The target is a low-complexity protein from Sphingomonadaceae, and the binder is a minibinder of 70 residues.

Target sequence: MKIYTSAGQELLDTGDDRSGHDLDSIDLSGRDLRHANLEGFNFSDASLRSVDLRNADLYWAIMFRADLTDADLRDAVLRGADLKEARLAGADLRGANLTQDNVGGATQLQGACLANAKLQGALLTGAKYNDATQFPQGFDPEDQGMKKVTR

Starting design: MSEKSEEQRKRDRKYEMLLTQFEPYLDKFLRLYAALASGSVEATEYNLSKLAFNFNKTIETARKIKEVLQ

Predicted complex (target, then binder):
Amino acid sequence: MKIYTSAGQELLDTGDDRSGHDLDSIDLSGRDLRHANLEGFNFSDASLRSVDLRNADLYWAIMFRADLTDADLRDAVLRGADLKEARLAGADLRGANLTQDNVGGATQLQGACLANAKLQGALLTGAKYNDATQFPQGFDPEDQGMKKVTR
Amino acid sequence: MSEKSEEQRKRDRKYEMLLTQFEPYLDKFLRLYAALASGSVEATEYNLSKLAFNFNKTIETARKIKEVLQ
Repeated sequence: MKIYTSAGQELLDTGDDRSGHDLDSIDLSGRDLRHANLEGFNFSDASLRSVDLRNADLYWAIMFRADLTDADLRDAVLRGADLKEARLAGADLRGANLTQDNVGGATQLQGACLANAKLQGALLTGAKYNDATQFPQGFDPEDQGMKKVTR
Repeated sequence: MSEKSEEQRKRDRKYEMLLTQFEPYLDKFLRLYAALASGSVEATEYNLSKLAFNFNKTIETARKIKEVLQ
């Protein structure tokens, strides 16, 4: 499968999956995916450690249990993304947009680990979290407009 | 504690992954359908293609779940 920027330039060829946007369990750790068009991509269980996703379009992306440890997500669009149980420890989310999609669907962070993540300037209004979600020290999800859920 | 082999644990993770993927595809499909039906979003090529995408992913995910159970 080939991944493109939003401008249509080829960034890389995964060589493994040709079904529509399905990259579950793939290892793209350390790759340069800046400005990538990843709208609706499935990265469930993927290894994305230390990936560069600055300015990537991850609208509606599924990253359930994805490992995004130390990923650079600055200014990424994550509206309506599924990040349930994702590992975002040390990830840089400054300026990232994690608000709802265009039809009221929330970005989901239940069970995600955001320990030591950088969240300054991140837009988190309406994003869902639960008791299993871990935040950086001193971070208050309610002050950021996040919605606590039981699941 | 887990009594399962590593291979069994990988299958269990795949099944769990597929079960949890189904819900967001279906939810996005249903929300987008409701918004189109009510007129709160326009029936643009973009919105119609996203409707079809999420519906197709819902069906594909159901097929994959069936395969794991066989």

Nothing here was measured: the structures are predictions, and each verdict on binding comes from how the interface looks in them.

## Trial 1: K50F

The first mutation was K50F, in the binder's second helix. It left the design less likely to bind, by the model. K50 had formed a salt bridge with the target's E39 and rested against W60. With F50 the model gave no reliable placement, so its new contacts can't be read. One inference is that a rigid aromatic ring suits this spot less well than a long, flexible chain. K50 stayed.

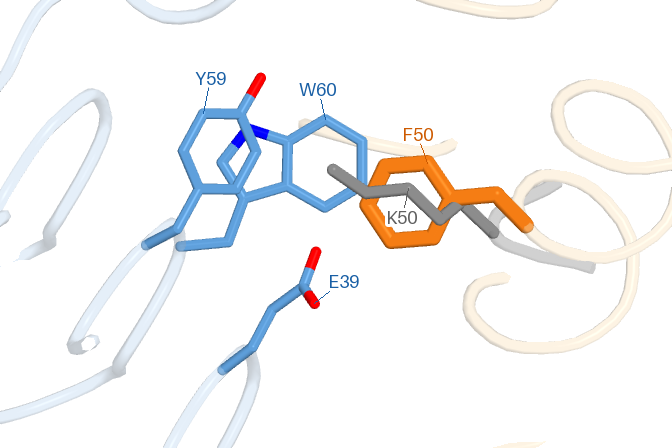
K50F near the target's E39, Y59 and W60 (blue), with the old side chain in gray and the new one in orange, laid onto the earlier design's pose. The close-ups each come from a single predicted structure, whose polar contacts are dashed; the discussion ignores those that don't recur across predictions.

## Trial 2: Y46W

Y46W, also in helix 2, was predicted to destabilize the complex, and the working design did not change. Y46 had hydrogen-bonded to E39 on the target and lain against it. The position of W46 was too uncertain to interpret. Tryptophan is bulkier than tyrosine and has no hydroxyl, which may make it a poorer fit beside E39.

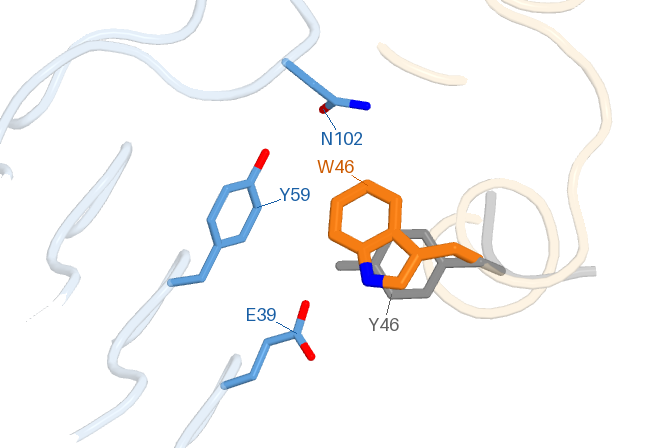
Y46W beside the target's E39, Y59 and N102.

## Trial 3: F53L

Next came F53L, one helical turn or so further along helix 2. This variant was less likely to bind, by the model, and F53 was kept. The phenylalanine had sat against the target's H21 and G40. Where L53 would settle could not be predicted with confidence. Leucine is smaller and lacks the flat ring, so it probably covers less of this surface.

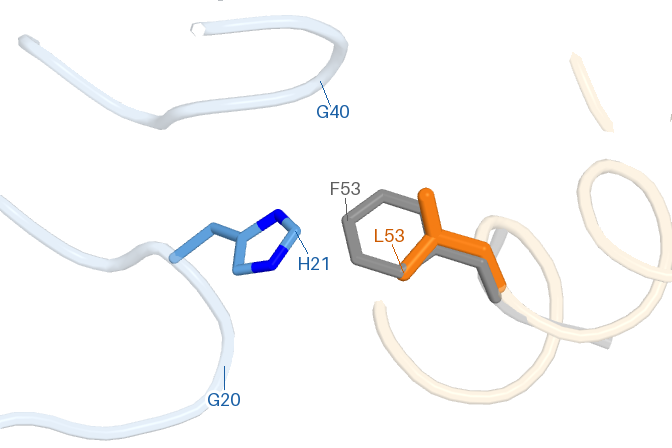
F53L beside the target's G20, H21 and G40.

## Trial 4: T20D and Q21E

Two neighbors in helix 1 changed together here, T20D and Q21E. The pair was predicted to destabilize the complex, so neither was carried forward. T20 had touched the target's F64, while Q21 had hydrogen-bonded to N42 and S44. Neither new side chain could be placed reliably. Both mutations add negative charge to a face that already lies near the target's acidic D24, D45 and E85, a plausible problem, though the trial can't say which one mattered more.

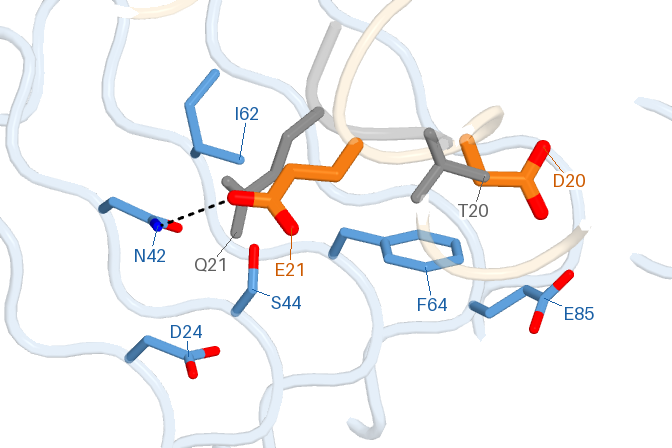
Q21E and T20D among the target's D24, N42, S44, I62, F64 and E85.

## Trial 5: Y25V

At position 25 in helix 1, the mutation was Y25V. By the model, the result was less likely to bind, and Y25 remained. The tyrosine had lain against the target's I62; the valine had no dependable position. Valine is nonpolar, as I62 is, but much smaller than tyrosine, so lost contact area is a reasonable guess.

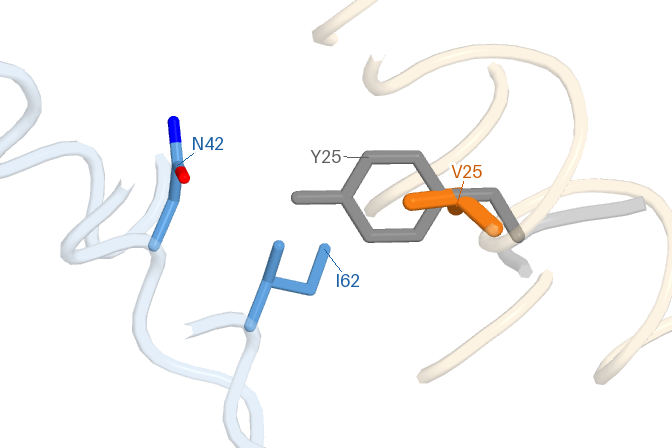
Y25V beside the target's N42 and I62.

## Trial 6: T20V

T20V tried a nonpolar side chain at position 20. The predicted stability of the complex was about the same, and the working design kept T20. V20 still touched the target's F64, as T20 had. Around it, the binder's P24 picked up contact with I62, but E16 lost its salt bridge with R65 and M17 lost contact with D24 and S44. Threonine and valine are similar in size, which fits the unchanged contact with F64.

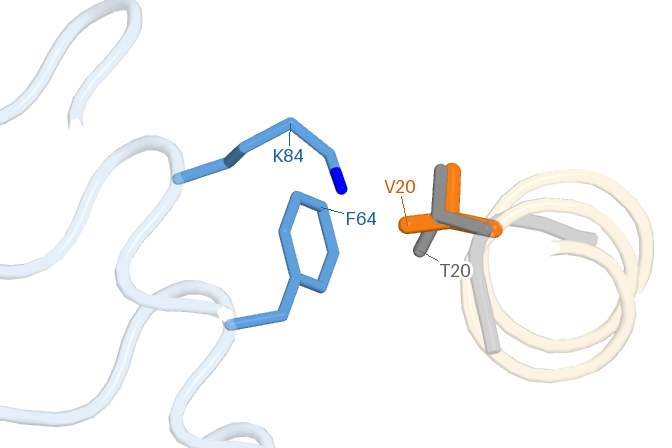
T20V beside the target's F64 and K84.

## Trial 7: E16I and Y25F

This trial paired E16I with Y25F, both in helix 1. Together they were predicted to destabilize the complex, and both were dropped. E16 had formed a salt bridge with the target's R65, although it also sat near the like-charged E85; Y25 had rested on I62. Neither replacement had a reliable position. Isoleucine can't pair with R65's charge, which may have contributed, but the effects of the two mutations can't be separated.

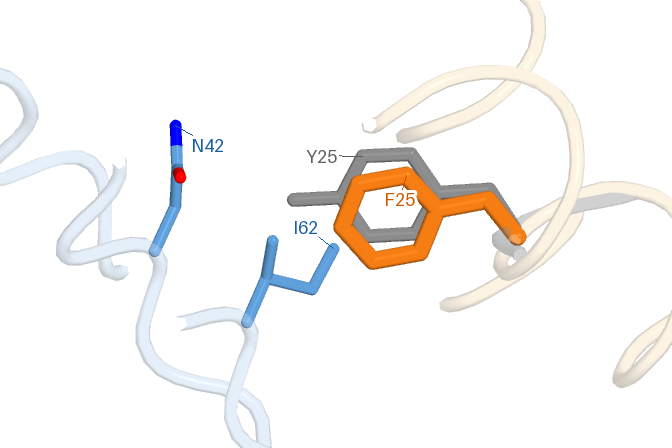
Y25F beside the target's N42 and I62, laid onto the earlier design's pose.

## Trial 8: K28I

K28I replaced a charged residue in helix 1 with a nonpolar one. The new design was more likely to bind, by the model, and I28 was carried forward. K28 had lain against the target's W60 and hydrogen-bonded to the backbone of G80. I28 gave up that bond but kept W60. Elsewhere, Q21 gained contact with S44 and P24 with I62, while R31 lost its hydrogen bond to the backbone of G104 and its contact with G105. A likely reason for the gain is that a nonpolar side chain suits the broad face of W60 without having to bury a charge.

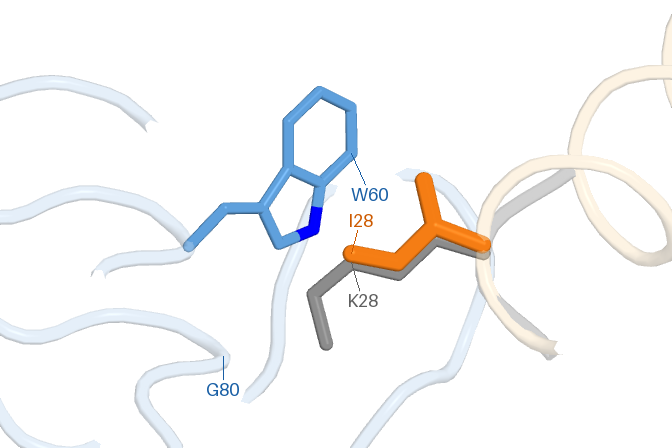
K28I beside the target's W60 and G80.

## Trial 9: M17E and Q21V

M17E and Q21V, both in helix 1, were made together. The double mutant was less likely to bind, by the model, so M17 and Q21 stayed. M17 had touched the target's D24, S44 and D45; E17 instead sat near D24 with the same charge. V21 lost Q21's hydrogen bonds to N42 and S44 but touched I62. R13's contact with R65 and K64's salt bridge with D22 also disappeared. Repulsion between E17 and D24 is the most obvious suspect, but the trial doesn't isolate it.

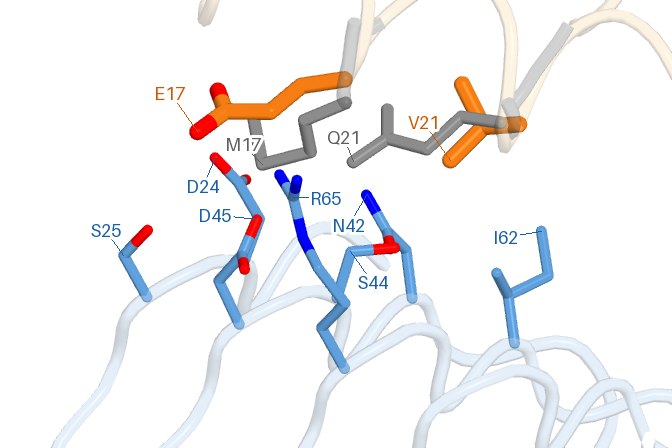
Q21V and M17E among the target's D24, S25, N42, S44, D45, I62 and R65.

## Trial 10: P24N and K50R

This trial combined P24N in helix 1 with K50R in helix 2. The pair was predicted to stabilize the complex by a large margin, and both joined the working design. P24 had touched only the target's I62. N24 kept that contact, reached D82 and hydrogen-bonded to it. R50 held the same salt bridge with E39 and the same contact with W60 as K50 had. The new polar link to D82 is a natural candidate for the gain, but this trial alone can't assign credit.

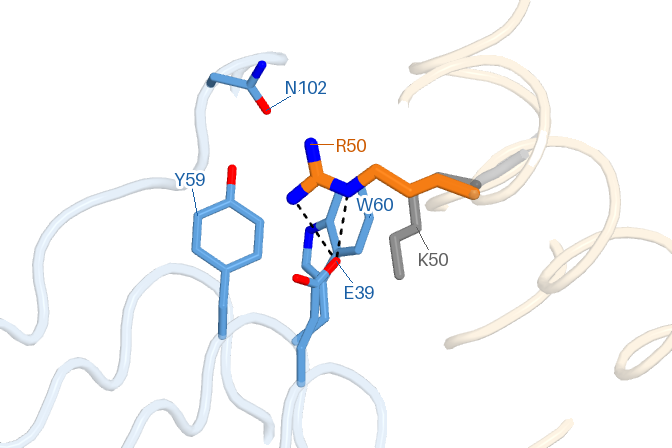
K50R beside the target's E39, Y59, W60 and N102.

## Trial 11: R50K

R50K returned position 50 to lysine while leaving N24 in place. It made no real difference to predicted binding, and the working design kept R50. K50 again paired with the target's E39 and lay against W60. M17 regained D45 and Y46 regained E39. Since either basic residue serves about equally well, most of the previous trial's predicted gain can be traced to P24N.

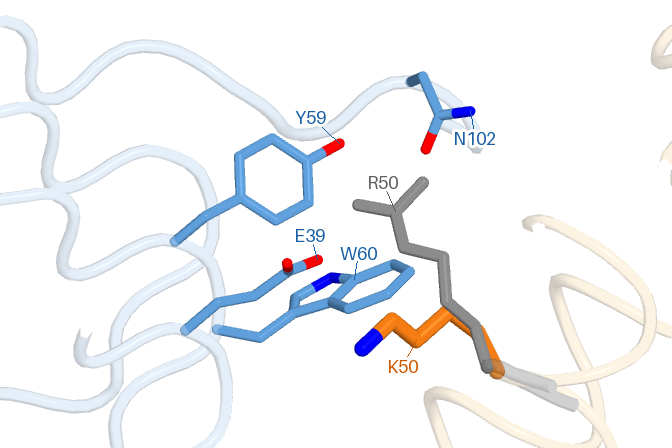
R50K beside the target's E39, Y59, W60 and N102.

## Trial 12: Y25N and K57H

Here Y25N in helix 1 was combined with K57H in helix 2. The double mutant was far less likely to bind, by the model, and neither mutation was kept. Y25 had rested on the target's I62, and K57 had formed a salt bridge with D22. Neither new side chain could be placed with confidence. Asparagine has no ring to lay against I62, and histidine is a weaker partner for an acid because it is mostly uncharged at neutral pH. Either change could have hurt.

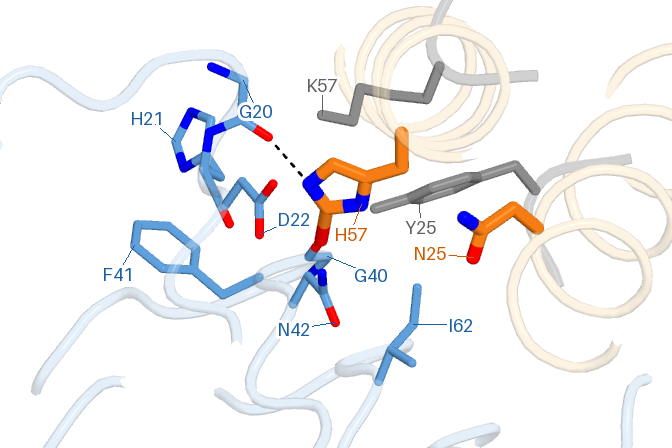
K57H and Y25N among the target's G20, H21, D22, G40, F41, N42 and I62.

## Trial 13: R50Y

R50Y put an aromatic residue at position 50. It was predicted to destabilize the complex severely, and R50 stayed. Y50 lost the salt bridge with the target's E39, but it touched E39 and W60 and hydrogen-bonded to E39's backbone. M17 and Y46 even gained contacts, with D45 and E39. The contacts don't account for so large a drop. As with K50F, a stiff ring may simply fit poorly here.

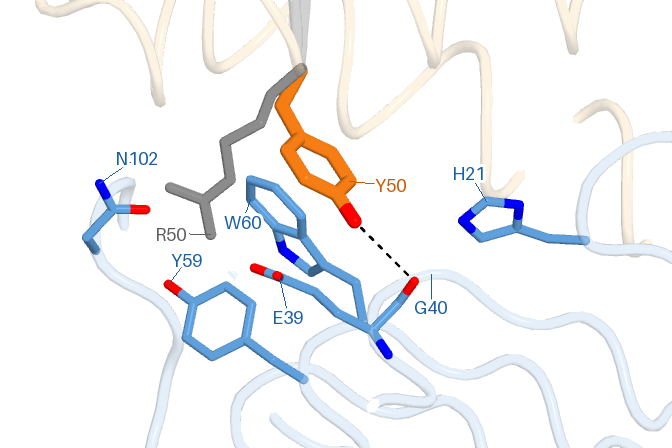
R50Y among the target's H21, E39, G40, Y59, W60 and N102.

## Trial 14: Q21V

Q21V was now tested by itself. The design became more likely to bind, by the model, and V21 was carried forward. Q21 had hydrogen-bonded to the target's N42 and S44 and touched N42 and I62. V21 gave up the hydrogen bonds and kept both of those contacts. Meanwhile Y25 gained a hydrogen bond to the backbone of G40, and F53 regained contact with G40. Valine's nonpolar side chain probably suits I62 better than glutamine's polar one.

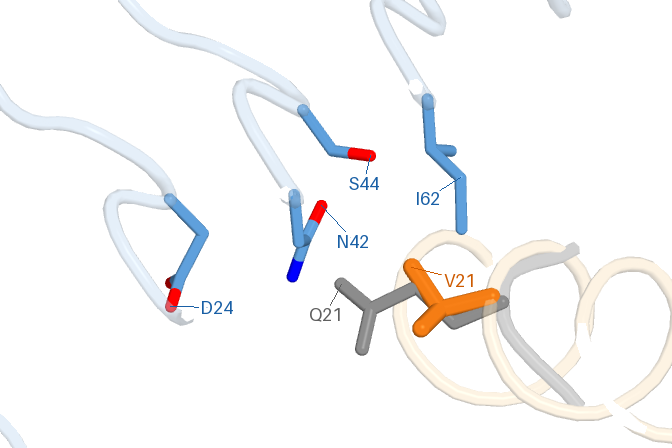
Q21V beside the target's D24, N42, S44 and I62.

## Trial 15: L32I and N54P

L32I in helix 1 was joined by N54P in helix 2. The pair was predicted to destabilize the complex, and both were dropped. Both original residues sat at the edge of the interface: L32 had slight contact with the target's W60 and V103, and N54 with W60. I32 touched W60 more firmly, while P54 touched nothing steadily. Proline tends to disrupt helices, so N54P is the likelier culprit, though that remains untested alone.

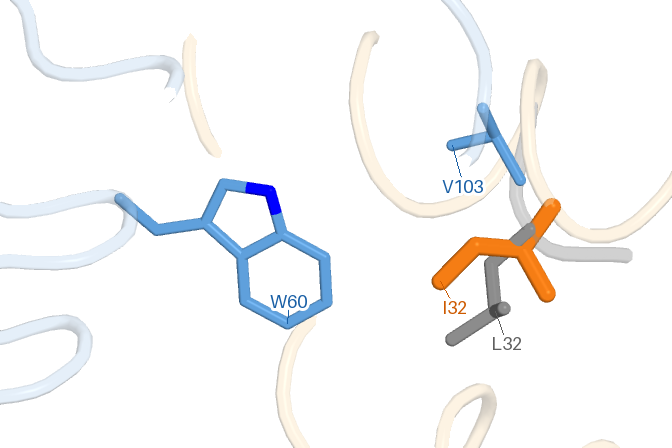
L32I beside the target's W60 and V103.

## Trial 16: T20P

T20P placed a proline within helix 1. This variant was less likely to bind, by the model, and T20 stayed. P20 still touched the target's F64, and M17 gained D45, but N24 lost its nonpolar contact with D82. Because the contact with F64 survived, strain in the helix is a more likely explanation than a lost partner.

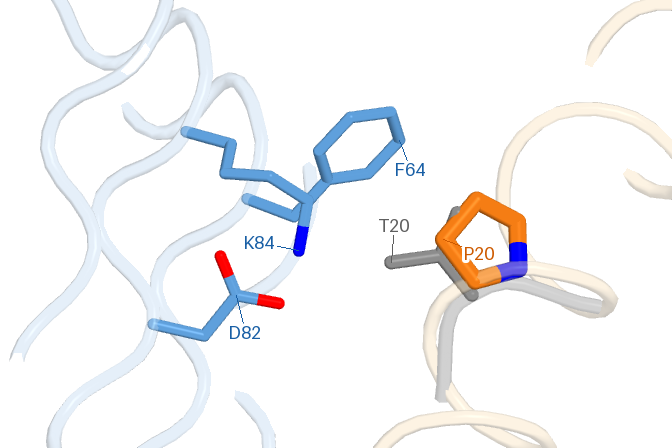
T20P beside the target's F64, D82 and K84.

## Trial 17: R13E

R13E reversed the charge near the start of helix 1. Predicted binding was essentially unchanged, and R13 was retained. The arginine's salt bridge with the target's D45 was gone, as was its side-chain contact with R65. The hydrogen bond from the binder's own backbone to R65 remained, as it can when only the side chain changes. That may be part of why the swap was tolerated.

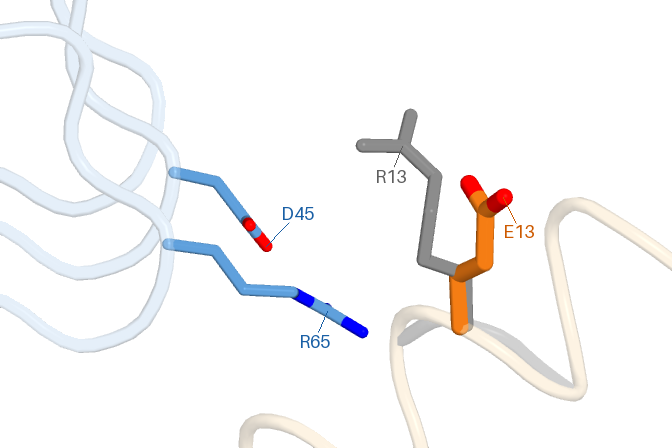
R13E beside the target's D45 and R65.

## Trial 18: R50Q and V68L

The last trial joined R50Q with V68L, both in helix 2. The pair was predicted to hold the complex about as well as before, and neither was adopted. Q50 lost the salt bridge with the target's E39 and the contact with Y59 but stayed on W60, while Y46 gained E39. Position 68 had no steady target contact before or after. Glutamine is also long and flexible, which may help it stand in for arginine.

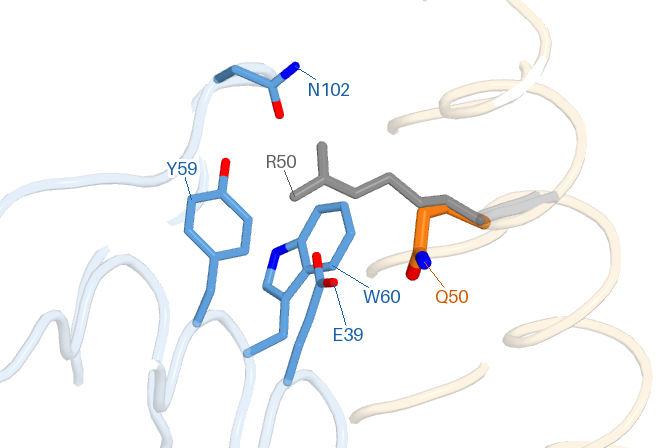
R50Q beside the target's E39, Y59, W60 and N102.

## What this target wants from a binder

The best design overall was the one reached with Q21V, which also carries K28I, P24N and K50R. By the model, it is far more likely to bind than the starting design.

Final design: MSEKSEEQRKRDRKYEMLLTVFENYLDIFLRLYAALASGSVEATEYNLSRLAFNFNKTIETARKIKEVLQ

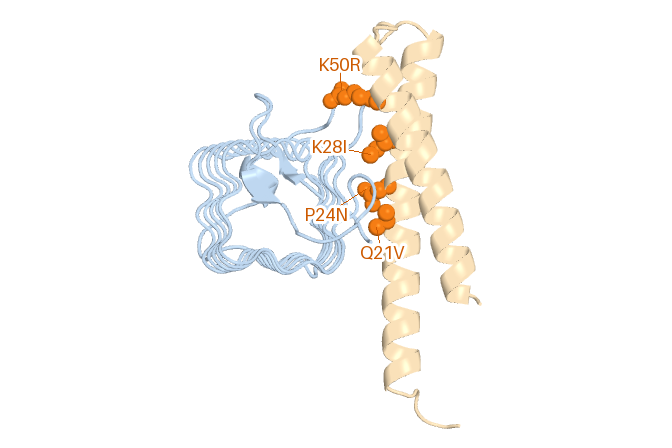
The whole final complex, with the target in pale blue, the binder in pale orange and the side chains that differ from the start as orange spheres.

The predictions favor a nonpolar stripe along helix 1: valine at 21 near the target's I62 and isoleucine at 28 against W60. Between them, asparagine at 24 adds a hydrogen bond to D82, the change linked to the largest predicted gain. Tyrosine at 25 is also favored. Valine there did worse alone, and phenylalanine and asparagine did worse in pairs.

On helix 2, phenylalanine at 53 covers H21 and G40 better than leucine, and tyrosine at 46 is preferred to tryptophan. Position 50 wants a long, flexible polar chain. Lysine and arginine did equally well, and glutamine held up when paired with V68L, so the salt bridge with E39 seems helpful at most. Both aromatics tried there did worse.

Position 20 accepts threonine or valine beside F64, but not proline. Position 13 tolerates even a reversed charge.

The predictions also advise caution about adding acids near D24 and proline within the helices. Acids at 17, 20 and 21 appeared only in losing pairs, so their separate effects are unknown. The salt bridges from E16 to R65 and from K57 to D22 were likewise disturbed only in pairs, which makes keeping them sensible but their value unproven.